# Recognition of a Bacillales GNAT acetyltransferase by a helical minibinder

A tyrosine on a strand of the target, a GNAT family acetyltransferase from Bacillales, offers a binder three kinds of contact: a ring to pack against, a hydroxyl to hydrogen-bond with and an accessible backbone. A 69-residue minibinder lays two helices across this residue and its surroundings. All structures and binding effects described here are computed, and none is measured.

Target sequence: MNIAFKRMSEKEFRVYFEDKVERYSHVLSENAHEASNEEPLSKARKQLNNLLPKGTETPSHHLFNIYQADELIGYVWIKVEKEKKSAFLYEIYIFEKYRGKGFGTRVMKHMEVWLEEEGILYFKLHVFGRNEGARKLYEELGFEIAGINMMKTIN

Starting binder: NGFEFKDEEEFLDFVSDHLDVVESILKKEEKNGGKYSLEALSEVSFIIGMIWDATEEFLEQREKKKKKQ

Here is the predicted structure of the unmutated complex.
Amino acid sequence: MNIAFKRMSEKEFRVYFEDKVERYSHVLSENAHEASNEEPLSKARKQLNNLLPKGTETPSHHLFNIYQADELIGYVWIKVEKEKKSAFLYEIYIFEKYRGKGFGTRVMKHMEVWLEEEGILYFKLHVFGRNEGARKLYEELGFEIAGINMMKTIN
Amino acid sequence: NGFEFKDEEEFLDFVSDHLDVVESILKKEEKNGGKYSLEALSEVSFIIGMIWDATEEFLEQREKKKKKQ
């Protein structure tokens, strides 16, 4: 196993931040259909700044570069609430050229080791119940369903 | 800094808007063969986490305003 998490320096965080802002702005523009007074890029930046007002020093938020044998392969962002012994996965992002090679599973297993060393008992994330593939992946990693959102198309 | 909402209506609009974004992501992934990419799932997790942080901030600010009265 060659996965390593390295905390982002301030410079590395700025690279991640601008990358996430751009990626999130595309999500907003493609998926938010209501009229808005605010441009998607500006909205994404504002919301990211609200989440991380002190950047890498924002309490409870941990941001790591992911390395495979000294090669940067992605990012992980997790919020840790030590008093509740819980953590919530905000983002795992594997660069496109490294996808489909099992890195997602290895990164998740490495994160569990890190969380265990930090004294965390509950590793949480959100997935909707209709996503059989994601649910199967996370169940194989030991996750249990905490809730299900259901939808019906009316025609 | 952090999330600030002028009133409950603005907060609820924020939540509703972002739940609509999540729904749109999920519908597009169903359309594309019914398999959800890690990227789409990660984006959903991010939005849910953001809603939770904003909710905590909103409730804290409401509590502080009640104490000032």

Substitutions are always in the binder. Each mutant is made from and compared with the parent, the best design so far.

## The second helix

Consider p.Ile47Asn, which replaces an isoleucine resting against target Tyr24. It is predicted to hurt binding greatly. No reliable bound arrangement emerges, probably because a polar amide is a poor substitute for hydrocarbon beside the aromatic ring.

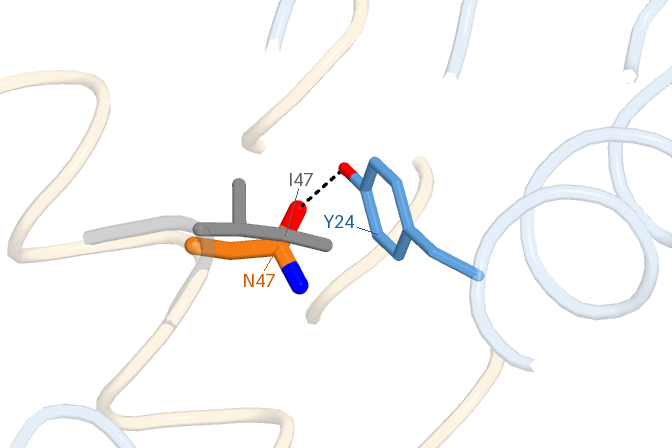
The p.Ile47Asn site beside target Tyr24, with the old side chain gray, the new one orange and target residues blue. Throughout, dashed lines are the polar contacts of just the one model drawn; only those that persist from model to model count as bonds in the text.

The next mutant combines p.Ser45Asp and p.Met50Arg. The serine hydrogen-bonds to the backbone of target Leu89, and the methionine lies against target Gln47 and Leu51. Carrying both, the binder is severely impaired in predicted binding, and its placement is uncertain. Burying new charges may be costly, although neither substitution can be blamed individually.

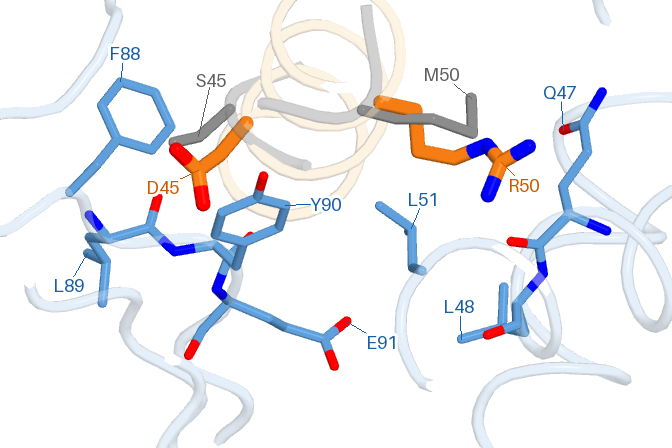
Substitutions p.Ser45Asp and p.Met50Arg, overlaid on the parent's pose near target Gln47, Leu51 and Leu89.

Binder Leu38 touches target Ile92, and binder Glu39 forms a salt bridge with target Arg99. Under p.Leu38Met with p.Glu39Ser, modelled binding is essentially unaffected, and the parent stays. The methionine also reaches target Met108, while the serine gives up the salt bridge. Elsewhere, binder Lys28 pairs with target Glu30, and binder Ile25 loses a backbone hydrogen bond to target Asn31. Gains and losses may cancel.

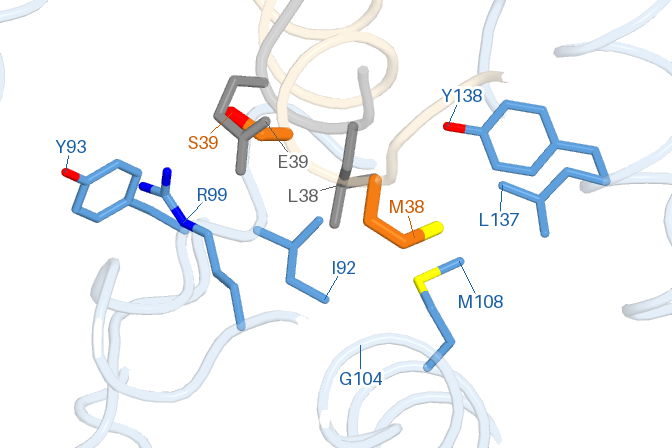
Substitutions p.Leu38Met and p.Glu39Ser near target Ile92, Arg99 and Met108.

## The N-terminal loop

Take p.Phe3Leu, at a ring that covers target Asn50 and Leu51. It weakens predicted binding. The mutant has no dependable docked position, which suggests that a smaller aliphatic group cannot replace the broad ring.

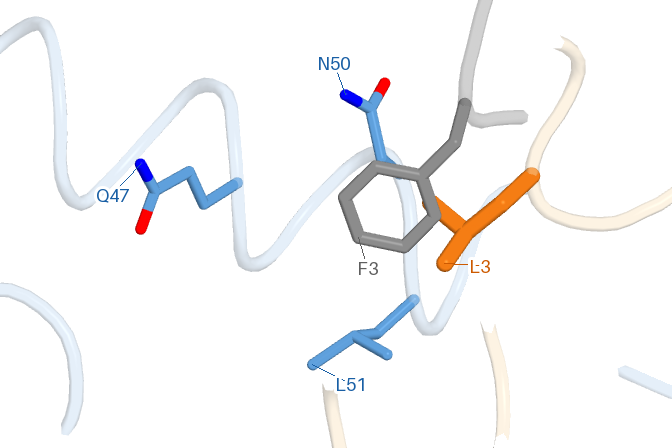
The p.Phe3Leu site with target Gln47, Asn50 and Leu51.

The neighbouring binder residue, Gly2, only grazes target Asn50 and Pro53. Carrying p.Gly2Ala, the binder is about level with the parent in computed binding, and the change is not kept. The added methyl settles against both residues, apparently too small a gain to matter.

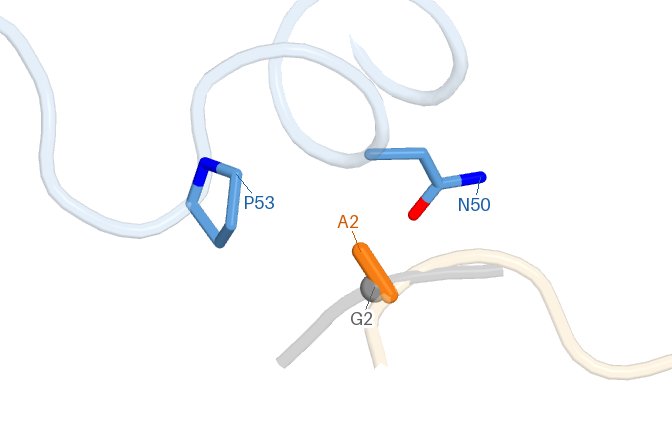
The p.Gly2Ala site with target Asn50 and Pro53.

## Polar side chains on the helices

Binder His18 hydrogen-bonds to target Tyr24 and Gln47. Under p.His18Leu, predicted binding is better, and this mutant becomes the parent. The leucine scarcely reaches either residue, so the contacts do not explain the gain. Possibly the histidine's hydrogen bonds fail to repay the cost of shedding its water.

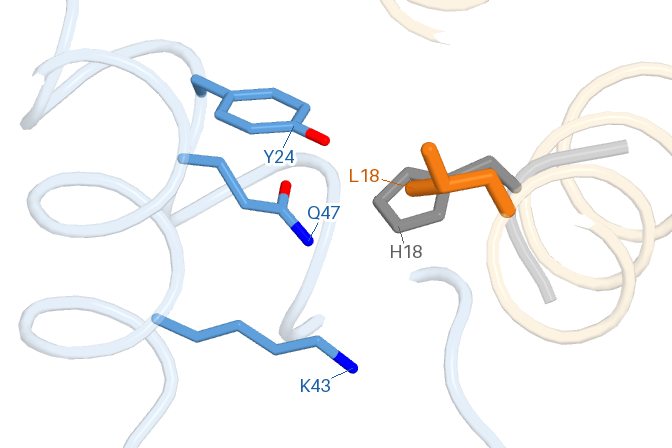
The p.His18Leu site among target Tyr24, Lys43 and Gln47.

Now consider p.Ser45Asn, where the serine of this parent bonds to the backbone of target His126. It helps predicted binding and is carried forward. The asparagine leans on target Phe88 and hydrogen-bonds to the target backbone at Leu89, Tyr90 and His126. Its longer side chain, both donor and acceptor, seems suited to bridging these segments. The aspartate tried earlier has similar reach, but is charged and cannot donate.

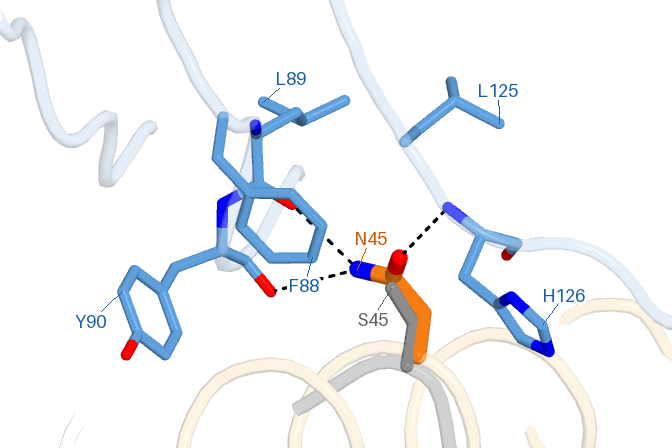
The p.Ser45Asn site with target Phe88, Leu89, Tyr90 and His126.

## The target helices around Leu51 and Asn31

Substitutions p.Phe3Trp and p.Leu41Arg alter the ring on target Asn50 and Leu51 and a leucine on target Asn131. Carrying the pair, the binder is impaired in modelled binding. The tryptophan adds contact with target Gln47, but the arginine hardly meets Asn131, and binder Asp53 loses its packing on target Lys79 and its hydrogen bond to target Tyr90. Either substitution might shift the second helix.

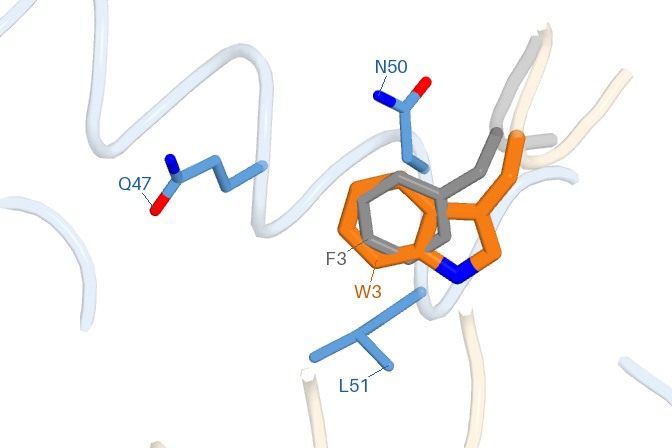
The p.Phe3Trp site with target Gln47, Asn50 and Leu51.

Binder Lys28 hydrogen-bonds to target Asn31 and the backbone of target Glu30, while binder Phe3 lies on Asn50 and Leu51 of the target. Under p.Phe3His with p.Lys28Thr, predicted binding is far worse. No convincing complex forms. Histidine is more polar than phenylalanine and threonine much shorter than lysine, so both patches may suffer.

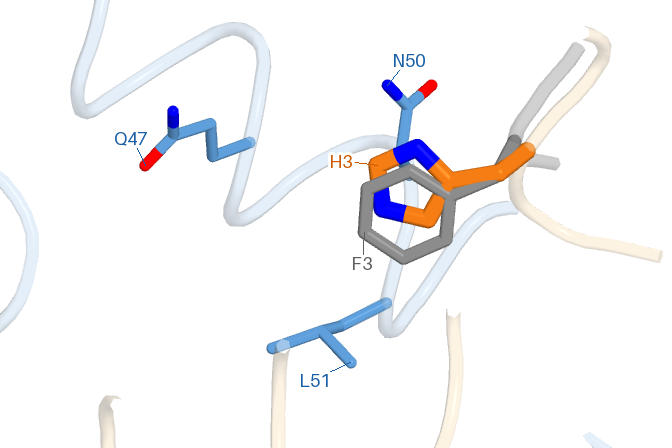
Substitution p.Phe3His, overlaid on the parent's pose beside target Gln47, Asn50 and Leu51.

Turn to p.Ile25Leu with p.Lys28Tyr. The isoleucine sits against target Val27 and Asn31, and the lysine bonds to target Glu30 and Asn31. The pair hurts computed binding. The leucine keeps the Val27 contact and a backbone hydrogen bond to Asn31 but no longer packs against the latter, and the tyrosine finds no lasting partner. A looser hold around Asn31 is the likely cause.

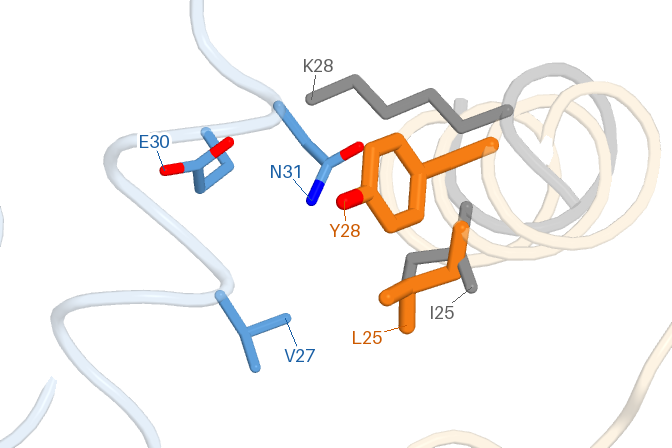
Substitutions p.Ile25Leu and p.Lys28Tyr near target Val27, Glu30 and Asn31.

In p.Phe3Asn with p.Asp17Asn, amides replace the ring over target Asn50 and Leu51 and an aspartate that just brushes target Lys43. Carrying these, the binder falls far below the parent in predicted binding and cannot be placed reliably. Loss of the ring is the likelier cause, although this mutant does not isolate it.

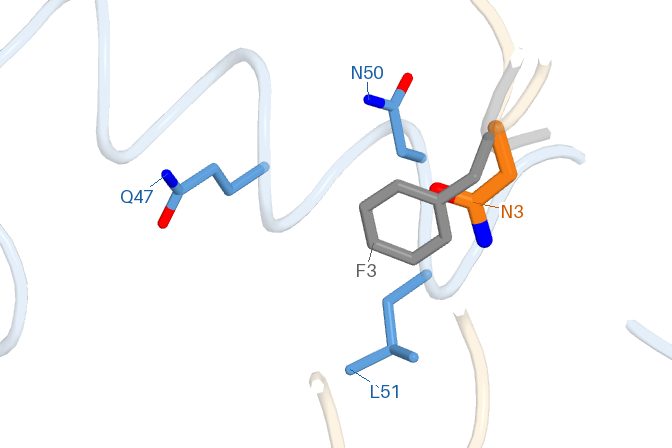
The p.Phe3Asn site with target Gln47, Asn50 and Leu51.

In this parent, binder Gly2 shares a backbone hydrogen bond with target Asn50, beside the patch covered by binder Phe3. Under p.Gly2Tyr with p.Phe3Met, modelled binding is much worse. The bound geometry is uncertain. Tyrosine may crowd or constrain the loop, and flexible methionine may be a poor stand-in for a ring.

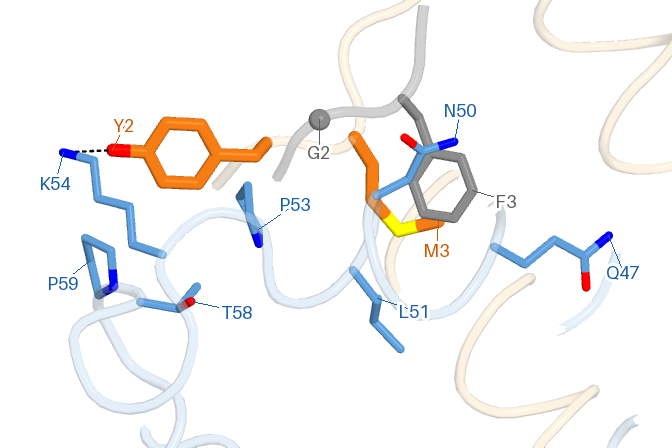
Substitutions p.Gly2Tyr and p.Phe3Met near target Asn50, Leu51 and Pro53.

## The target loop from His126 to Asn131

Consider p.Leu41Ala with p.Ile48Leu, at side chains touching target Asn131 and His126 respectively. The pair improves predicted binding, and both pass into the parent. The new leucine keeps the His126 contact, while the alanine makes little of its own. Nearby, binder Ser37 gains a backbone hydrogen bond to target Asn131, and binder Leu38 meets target Ala134. Less bulk may let the helix settle closer, but the credit cannot be divided.

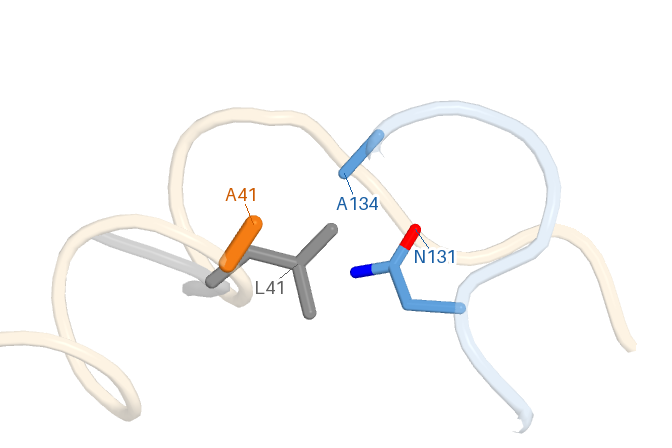
The p.Leu41Ala site with target Asn131 and Ala134.

## The first helix and the connecting loop

Binder Asp20 skims target Asn31 and His33, and binder Val21 nests against target Leu28 and Asn31. Carrying p.Asp20Ala and p.Val21Leu, the binder is greatly impaired in computed binding. The alanine has no stable partner, and the leucine extends to target Tyr24 and Val27. Meanwhile binder Phe14 and Ile25 lose their packing on target Gln47 and Asn31 respectively, and binder Ser37 loses its bond to target Asn131, suggesting a displaced binder.

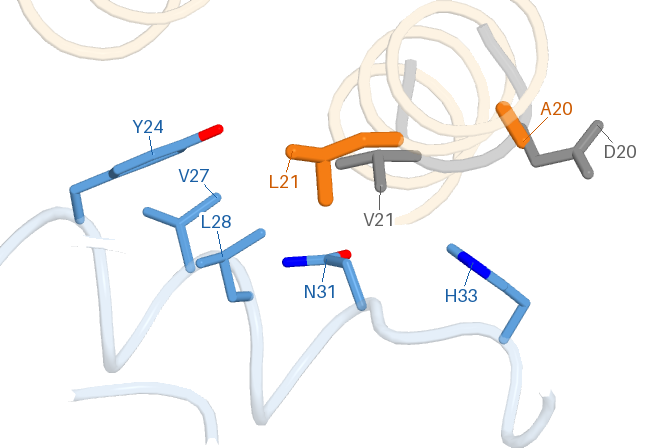
Substitutions p.Val21Leu and p.Asp20Ala near target Tyr24, Val27, Leu28, Asn31 and His33.

Under p.Val21Leu alone, replacing the same valine on target Leu28 and Asn31, predicted binding is far worse. The leucine makes the same extra contacts and the same losses follow, so this substitution is sufficient for the damage. It probably acts as a wedge, touching more locally while lifting other residues away.

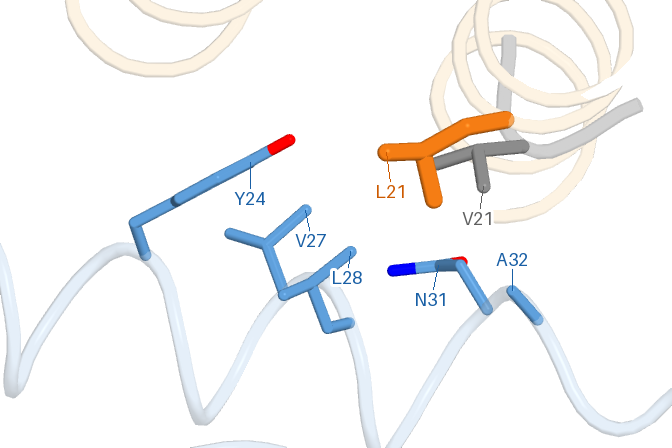
The p.Val21Leu site among target Tyr24, Val27, Leu28 and Asn31.

Take p.Val21Glu with p.Tyr36Trp, which changes that valine and a tyrosine lying on target Arg130 and Asn131. The combination sharply reduces modelled binding. The tryptophan adds target Phe128, but the glutamate retains only target Leu28. Binder Ser24 and Ile25 lose hydrogen bonds to target Asn31, and binder Phe14 again leaves target Gln47. A longer, charged residue at position 21 plausibly fits badly, though the tryptophan may contribute.

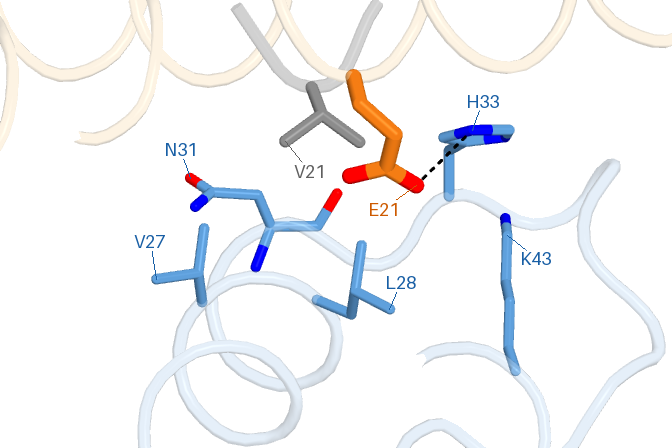
The p.Val21Glu site near target Val27, Leu28 and Asn31.

Binder Ser24 touches and hydrogen-bonds to target Asn31, while binder Tyr36 rests on target Arg130 and Asn131. Carrying p.Ser24His and p.Tyr36His, the binder is weaker than the parent in predicted binding. Binder His24 bonds to target Glu30 instead, binder Ile25 loses its hold on Asn31, and binder His36 has no consistent contact. New interactions, including a salt bridge from binder Lys28 to target Glu30, apparently fail to compensate.

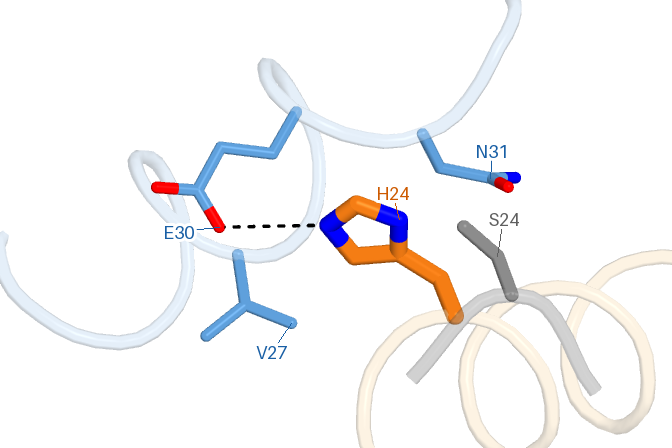
The p.Ser24His site with target Val27, Glu30 and Asn31.

## The interface as a whole

The best design carries p.His18Leu, p.Leu41Ala, p.Ser45Asn and p.Ile48Leu. It is predicted to bind far better than the starting binder, and its interface is modelled with confidence.

Final binder: NGFEFKDEEEFLDFVSDLLDVVESILKKEEKNGGKYSLEAASEVNFILGMIWDATEEFLEQREKKKKKQ

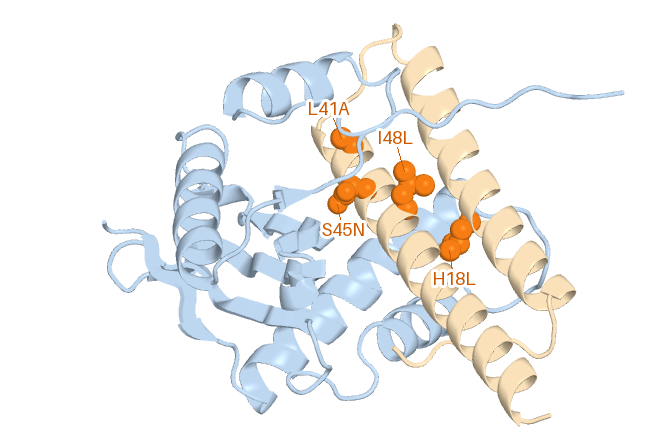
The whole final complex, with the target pale blue, the binder pale orange and side chains that differ from the start as orange spheres.

The predictions favor a hydrophobic centre on the binder's second helix. Binder Phe46, never varied, sits among target Lys20, Tyr24, Leu48, Leu51, Trp77 and Tyr90, with binder Ile47 and Met50 also on Tyr24. Beside them, a neutral amide at binder position 45 suits the target backbone at Leu89 and His126. Binder Glu30 pairs with target Arg130, and binder Asp53 and Glu56 with target Lys79, although these salt bridges are untested.

Elsewhere on the binder, the predictions favor phenylalanine at position 3, compact valine at 21 and leucine over histidine at 18. On the evidence of paired substitutions only, they also favor alanine at 41 with leucine at 48, keeping Ser24, Ile25 and Lys28 around target Glu30 and Asn31, and keeping Tyr36 in the connecting loop. They disfavor a polar residue at 47, charges introduced together at 45 and 50, and extra bulk at 21 that gains local contact at the expense of the wider interface.